The chemical problem at this site on tRNA-specific adenosine deaminase was to cover a hydrophobic patch bordered by charges. One target helix presented A29, A30 and L33 among D25, R26, R28, R32 and D36, with T59, V61 and V64 on the neighbouring loop and strand. All structures and changes in binding described here were computed, not measured.

Target sequence: MPNTNRTPTPTGAPAPARAPDPVRDRWRAAMRLALDEAGQAVPGGDVPVGAVVLSADGTTVLGVGHNEREATGDPTAHAEVLAIRRAAAKTGQWRLSGCTLVVTLEPCTMCAGAIVLSRVDRVVYGARDEKAGAAGSLWDVVRDRRLNHRPEVIEGVLAEECAALLTDFFRGR

Starting binder: QSYEERGRGFTNEEVDEYFLLKLLHYAKTPEQKERARRLVEAKRGAPRSEAIRAYEAFLRELQ

Backbone model:
Amino acid sequence: MPNTNRTPTPTGAPAPARAPDPVRDRWRAAMRLALDEAGQAVPGGDVPVGAVVLSADGTTVLGVGHNEREATGDPTAHAEVLAIRRAAAKTGQWRLSGCTLVVTLEPCTMCAGAIVLSRVDRVVYGARDEKAGAAGSLWDVVRDRRLNHRPEVIEGVLAEECAALLTDFFRGR
Amino acid sequence: QSYEERGRGFTNEEVDEYFLLKLLHYAKTPEQKERARRLVEAKRGAPRSEAIRAYEAFLRELQ
């Protein structure tokens, strides 16, 4: 059948909602919060990546972080590492069993290692990182079968907005 | 970007969840956390702009 894109949108009807995706839709609010955190990296000259760690039931933010490499001179100060450290400090234990890490950009190899060692149950990310991604793009360190922990990975939550933030940063906005 | 701009493409439930996470993040005492939960529940089903104004007012109080 031909595509009916030429049919006028009915006047007064709301635009069709995006197709439901219960797996990804669950994490959209938390990704919005991670995006807010990402924006805080920009004044210090850091690439705007943000992360949050959620409690097991998903109702409590245990830690947040944004890139701080330029701001602090710390080569390991990625959003994920900082959020994980802060969540562990808040809970008083290094194992973040049951927790979910939500991050605006696919983790690199360093952060993938931190994620596995933190014992989070789940990593949710927004934009793919085709140049350095270690959760499915260039590597899949996060789910490597040789490691002793393998979180669930959910990709593509608010992917377009996460990607746009990075594009806007590199264009000097 | 305003919260209204950031809320485009979100359901009212997603907006409520975002604000609840944010309010609970900034709440420092159990009483403030309980107030945050009650506020979001009380605004469930309210017009979006009314709910957001209430959430933002409490967020300012917490900060």
């Amino acid at each position: 059948m031909p595509n009916t894109n030429r049919t006028p949108t009915p006047t007064g009807a709301p635009a069709p909602a995006r197709a439901p995706d219960p797996v990804r839709d669950r994490w959209r609010a938390a990704m919005r919060l991670a995006l807010d955190e990402a924006g805080q990296a920009v004044p210090g000259g850091d690439v705007p990546v943000g992360a949050v760690v959620l409690s097991a039931d998903g109702t409590t933010v245990l830690g947040v972080g944004h890139n701080e490499r330029e701001a602090t001179g710390d080569p390991t100060a990625h959003a994920e590492v900082l959020a994980i450290r802060r969540a562990a400090a808040k809970t008083g234990q290094w194992r973040l069993s049951g927790c979910t890490l939500v991050v605006t950009l696919e983790p690199c190899t360093m952060c993938a290692g931190a994620i596995v060692l933190s014992r989070v149950d789940r990593v949710v990310y927004g934009a793919r990182d085709e140049k350095a991604g270690a959760a499915g793009s260039l590597w899949d360190v996060v789910r490597d079968r040789r490691l002793n922990h393998r979180p669930e990975v959910i990709e593509g939550v608010l992917a377009e907005e996460c990607a746009a933030l990075l594009t806007d940063f590199f264009r000097g906005r | 970007q305003s919260y209204e701009e950031r809320g485009r493409g979100f359901t009212n439930e997603e907006v409520d969840e975002y604000f609840l996470l944010k309010l609970l993040h900034y709440a420092k005492t159990p009483e403030q956390k309980e107030r945050a939960r009650r506020l979001v529940e009380a605004k469930r089903g309210a017009p979006r702009s009314e709910a957001i104004r209430a959430y933002e007012a409490f967020l300012r109080e917490l900060q």

In the starting model, the binder's second helix supplied E14, E17, Y18, L21, K22 and H25 to the interface. Its first helix contributed R6, and the loop between them contributed G9 and F10.

It was through E14Y+L21M+L24Q that the binder was modified, and its predicted affinity fell sharply. Binder E14 had formed salt bridges with target R18 and R28, which tyrosine could not replace. Binder L21 had rested on target A29, A30, T59 and V61, while L24 only grazed T59. The variant could not be placed reliably on the target, so lost charge pairing was a plausible cause but an unconfirmed one.

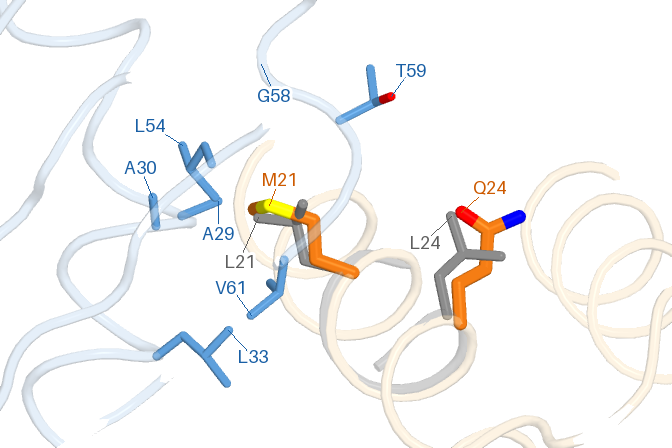
L21M and L24Q near target A29, A30, T59 and V61, with old side chains gray, new ones orange and target residues blue. Dashes in these pictures mark polar contacts in a single prediction; some don't hold up in repeat predictions, and the text doesn't count them.

Variant F10M+E14I+L21N was predicted to be strongly affinity-lowering against the starting design. Binder F10 had lain against target R28, R32 and L158, where a flat ring suits the long arginine side chains. The edits removed that ring and the acid at binder position 14, and put a polar amide at the hydrophobic position 21. No dependable binding arrangement emerged to separate these effects.

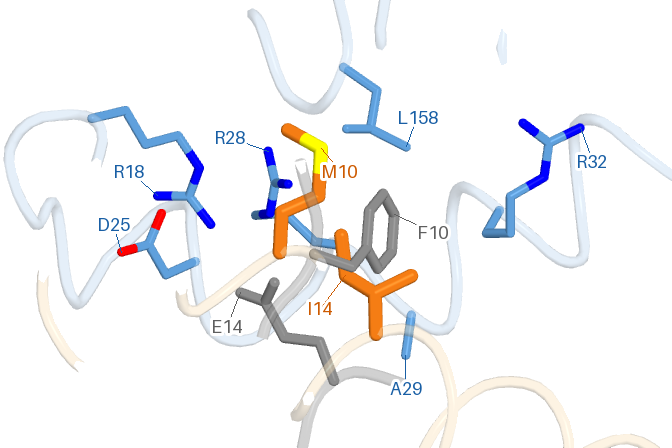
E14I and F10M, laid onto the earlier pose, near target R18, R28, R32 and L158.

The predicted consequence of R6K+F10H+L21S was much weaker binding. Binder R6 had leaned on target R32 and paired with D36; lysine kept the charge but lacked the broad guanidinium group. Histidine and serine offered less hydrophobic surface than the residues they replaced, which may have mattered, although the model left the variant's position uncertain.

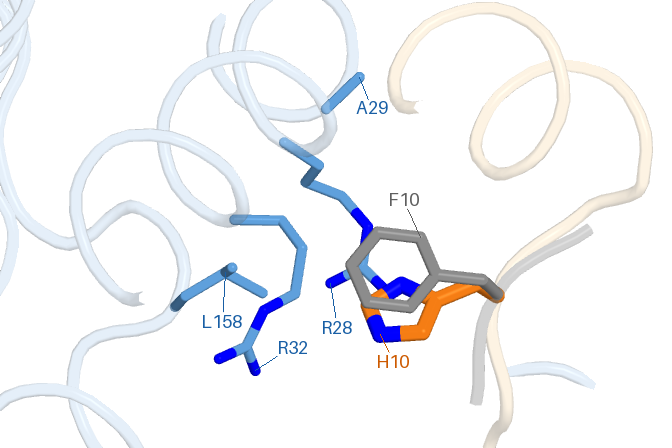
F10H, laid onto the earlier pose, near target R28, R32 and L158.

With E14R+E17D+L21E, the binder's computed affinity dropped steeply. The edits reversed the charge that had faced target R18 and R28, shortened the side chain over target A29, and put an acid where leucine had covered the hydrophobic patch. Repulsion and the cost of burying a charge were both reasonable suspects, but there was no trustworthy complex to inspect.

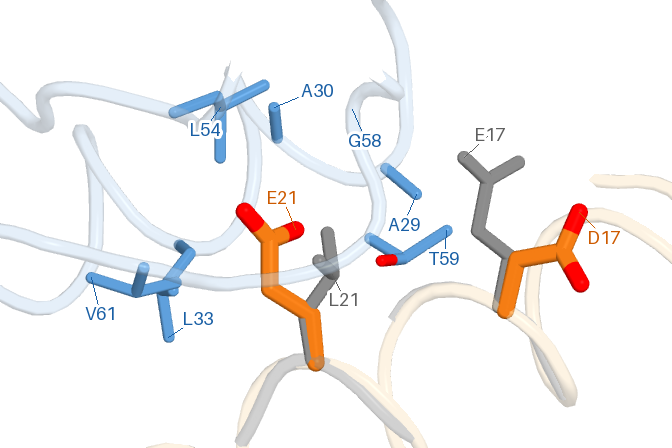
L21E and E17D, laid onto the earlier pose, near target A29, A30, T59 and V61.

Variant F10L+E14K+L21I came out as strongly affinity-lowering in the prediction. Binder positions 10 and 21 stayed hydrophobic but changed shape, and lysine brought a positive charge to the position that had paired with target arginines. The model did not settle on a pose. Hydrophobicity at those two positions was evidently not enough in this combination.

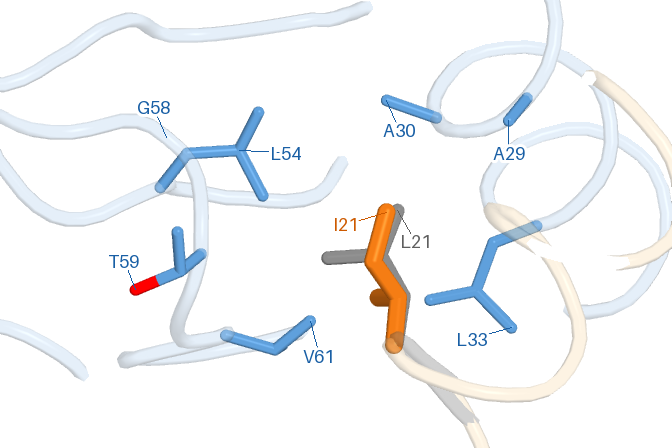
L21I, laid onto the earlier pose, near target A29, A30, T59 and V61.

The consequence of R6H+Y18W+L21E was a large loss of predicted binding. Binder Y18 had stretched across target A29, R32, L33 and D36, with a hydrogen bond to D36. Tryptophan was bulkier and had no hydroxyl, while histidine was a poor substitute for the binder's other link to D36, the R6 salt bridge. With an acid also at position 21 and no reliable pose, the loss could not be assigned to one edit.

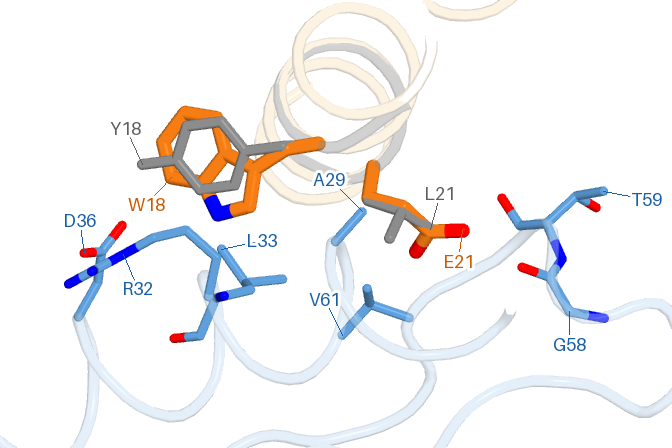
Y18W and L21E, laid onto the earlier pose, near target A29, L33, D36 and V61.

The binder was modified through F10Y+E17Q+L21A, and its predicted affinity fell a long way. The first two edits were chemically mild, adding a hydroxyl to the ring beside target R28 and R32 and neutralizing the side chain over A29. Alanine, however, removed most of the bulk that had reached target T59 and V61. That may have left a gap, though the placement was too uncertain to show it.

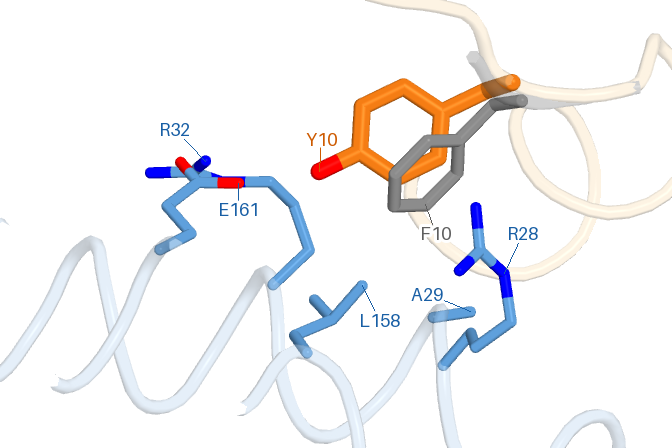
F10Y, laid onto the earlier pose, near target R28, R32, L158 and E161.

Variant F10H+E17K+L21P was predicted to bind far more weakly. Proline removed leucine's cover of the hydrophobic patch and, lacking a backbone NH, probably disturbed the binder's second helix. Lysine added positive charge near an arginine-rich target helix, and histidine made the loop's ring more polar. No credible complex resulted, and the starting binder remained the best design so far.

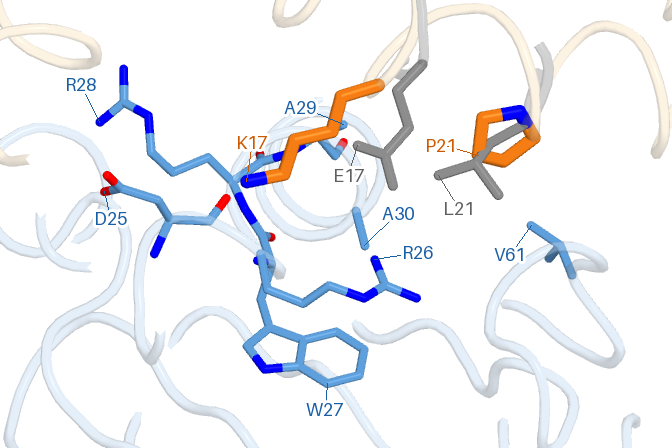
L21P and E17K, laid onto the earlier pose, near target R26, A29, A30 and V61.

The predicted consequence of Q1M+L21M+H25Y was stronger binding. Binder M21 kept leucine's contacts with target A29, A30 and T59, and reached L33 in place of V61. Binder Y25 lay on target V61 and V64 as histidine had, and its larger ring may have covered them better. Position 1 made no lasting contact before or after.

The pose also shifted: binder R8 gained a backbone hydrogen bond to target R28, binder R6 left target R32 and D36, and binder E14 lost its salt bridge to target R18. Because L21M had also appeared in a much weaker variant, it was no guarantee of improvement. All three edits were carried forward as the best design so far.

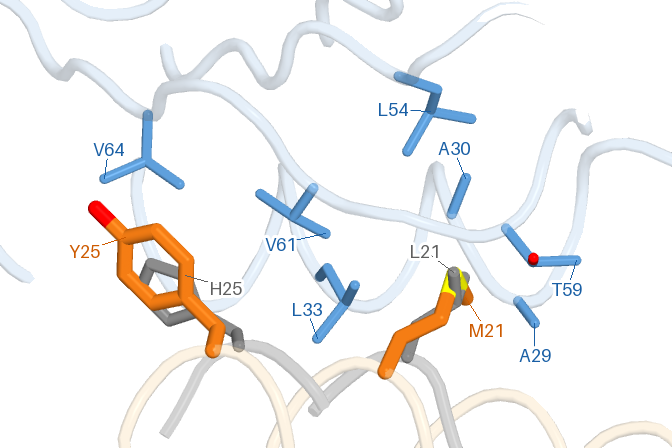
L21M and H25Y near target A29, A30, L33, T59, V61 and V64.

It was through E17Q+K22Y+Y25K that this design was modified, and its computed affinity fell sharply. Lysine replaced the binder's ring on target V61 and V64, a poor chemical match for valines. Tyrosine replaced the flexible lysine beside target L33, and the side chain over A29 lost its charge. These remained possible explanations, since the variant found no convincing position.

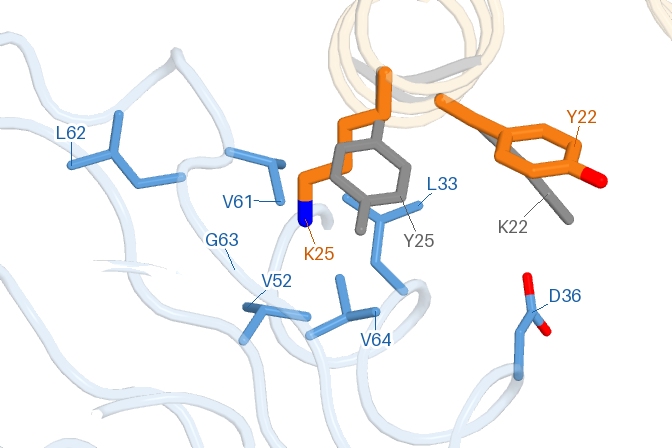
K22Y and Y25K, laid onto the earlier pose, near target L33, D36, V61 and V64.

Variant E14R+E17H+M21A was strongly affinity-lowering by prediction, compared with the best design so far. Arginine turned the salt bridge with target R28 into a potential clash of like charges, and histidine replaced the glutamate over A29. Alanine was presumably too short to span target A29, A30, L33 and T59 as methionine had. The model offered no firm pose.

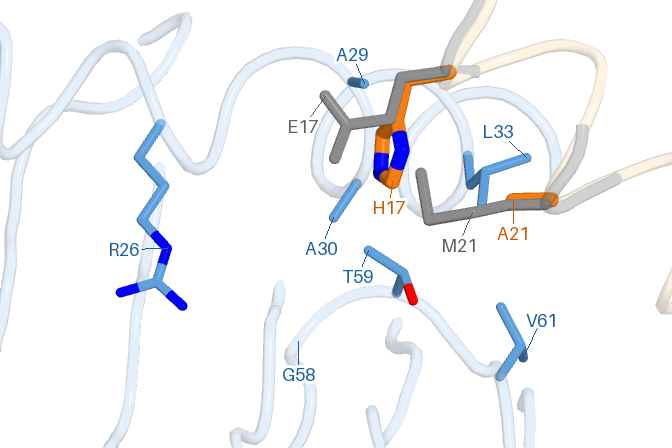
M21A and E17H, laid onto the earlier pose, near target R26, A29, A30, L33 and T59.

The consequence of G7L+K33A+E34R was much stronger predicted binding. Binder G7 had only brushed target E161, whereas L7 lay against target R32, whose side chain offers a hydrocarbon stem as well as a charge. Leucine also favors a helix more than glycine does. The pose shifted, restoring binder R6 to target R32 and D36 and removing the backbone bond between binder R8 and target R28.

Binder positions 33 and 34 made no persistent target contact before or after. L7 was therefore the most direct explanation, but it was never tested alone. All three edits joined the best design so far.

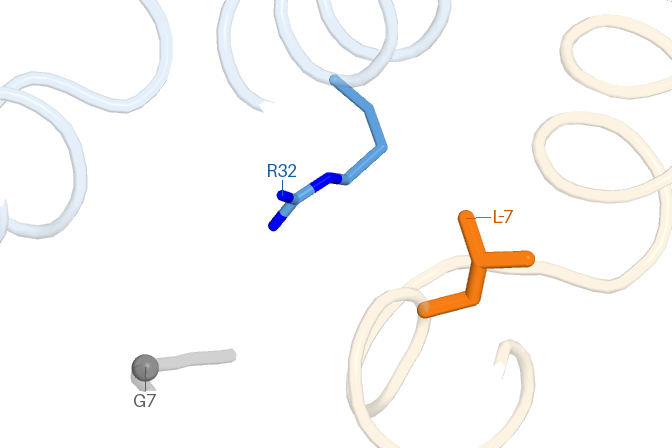
G7L beside target R32, with the old binder laid onto the new pose.

When the binder was modified through R6Y+E17D+Y18E, its predicted affinity dropped steeply. Binder R6 and Y18 had both engaged target D36, and the edits removed the positive charge from one while turning the other into an acid likely to repel it. The ring over target R32 and L33 was lost too, and binder E17, by then paired with target R26, was shortened. The variant could not be positioned with any certainty.

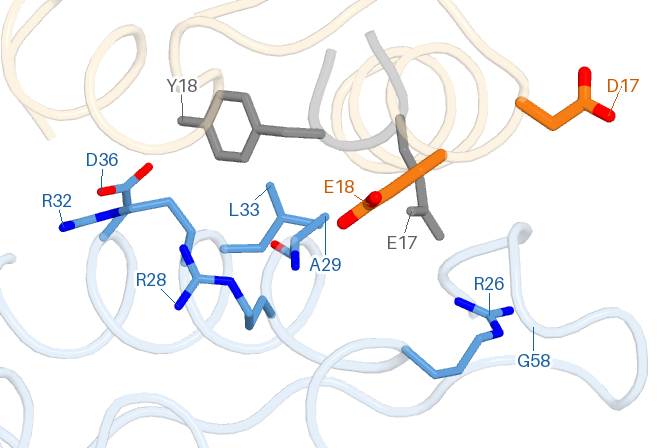
Y18E and E17D, laid onto the earlier pose, near target R26, A29, R32, L33 and D36.

Variant R6Y+E14D+Y18F was predicted to be strongly affinity-lowering. Binder Y6 still lay on target R32 and made hydrogen bonds to the backbone of R32 and D36, but the salt bridge was gone. Binder F18 kept tyrosine's packing without its hydrogen bond to target D36. The shorter D14 lost target R28 and only skimmed A29, while binder M21 moved from target L33 and T59 to L54 and V61. The result suggested that packing could not make up for the lost polar links, taken together.

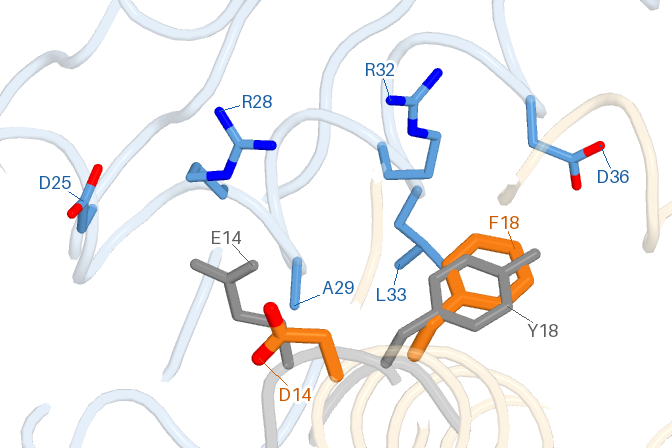
Y18F and E14D near target R28, A29, R32, L33 and D36.

The predicted consequence of E17T+M21L+A57K was essentially unchanged binding. Binder T17 stayed on target A29 but gave up the salt bridge to R26. Binder L21 kept target A30, L33 and T59 and exchanged A29 for V61, while position 57 had no stable contact either way. Unless the effects cancelled, that salt bridge was dispensable and leucine served about as well as methionine. The edits were not carried forward.

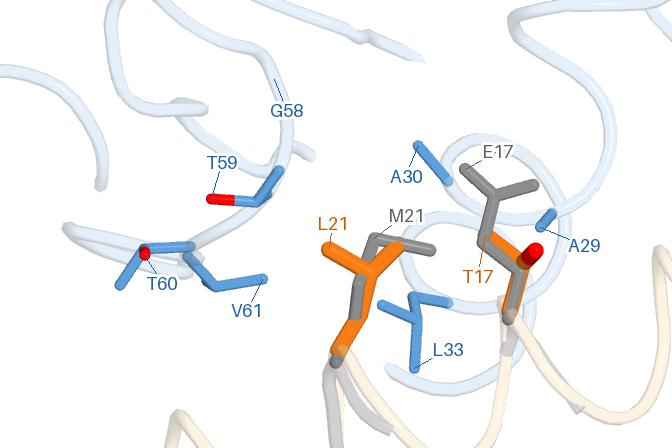
M21L and E17T near target A29, A30, L33, T59 and V61.

With L7F+Y18A+K22H, the binder's computed affinity fell by a large margin. Binder F7 and H22 kept their predecessors' contacts with target R32 and L33, respectively. Binder A18 reached only target A29, abandoning R32, L33 and the hydrogen bond to D36. Binder M21 also lost target L33 and T59, and binder R6 came close to the like charge of target R32, although Y25 gained target G63. Removing the tyrosine was the likeliest cause, but no variant isolated it.

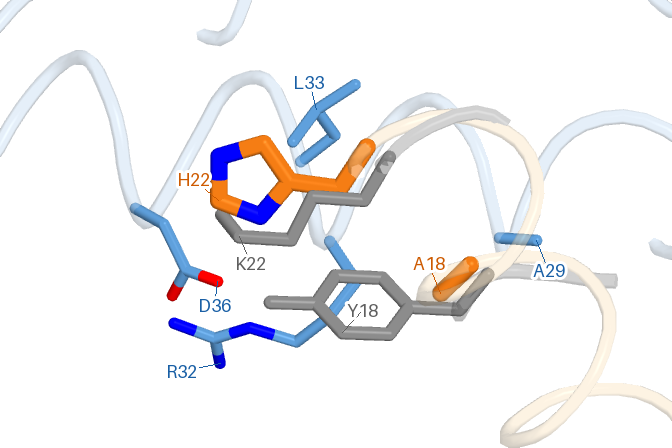
Y18A and K22H near target A29, R32, L33 and D36.

The best design overall carried Q1M+G7L+L21M+H25Y+K33A+E34R. It was predicted to bind far better than the starting binder, with a confidently modelled interface.

Final binder: MSYEERLRGFTNEEVDEYFLMKLLYYAKTPEQARRARRLVEAKRGAPRSEAIRAYEAFLRELQ

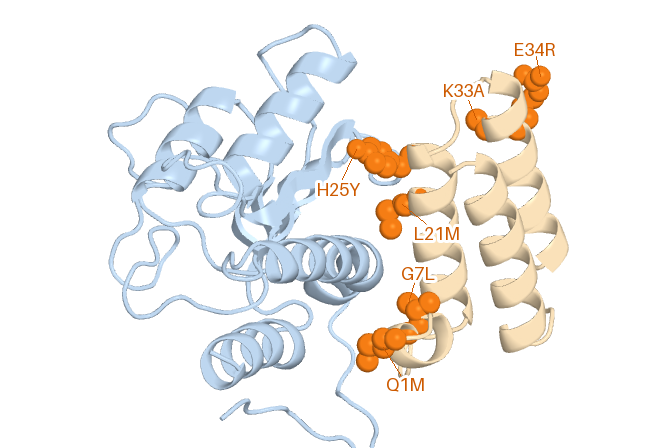
The final complex, with the target pale blue, the binder pale orange and side chains that differ from the start as orange spheres.

The predictions favored a hydrophobic strip along the binder's second helix: methionine or leucine at position 21 over target A30, L33 and T59, and Y25 over target V61 and V64. Binder L20 and K22 flanked it, touching target T59 and L33. Toward the target's arginines, the favored design placed L7 on R32 and F10 against R28, R32 and L158, with the G9 backbone bonded to R28. Its main polar anchors were binder E14 paired with target R28, and binder R6 and Y18 both engaging target D36. Binder position 17 appeared more forgiving, accepting threonine as well as glutamate.

The predictions disfavored variants with small, polar or charged residues or proline at binder position 21, lysine at 25, or replacements for R6, F10, E14 or Y18. Because every variant combined edits, and all those at F10 also changed L21, these preferences applied more firmly to combinations than to single residues. Overall, the models favored extending hydrophobic cover while keeping the polar links to target R28 and D36.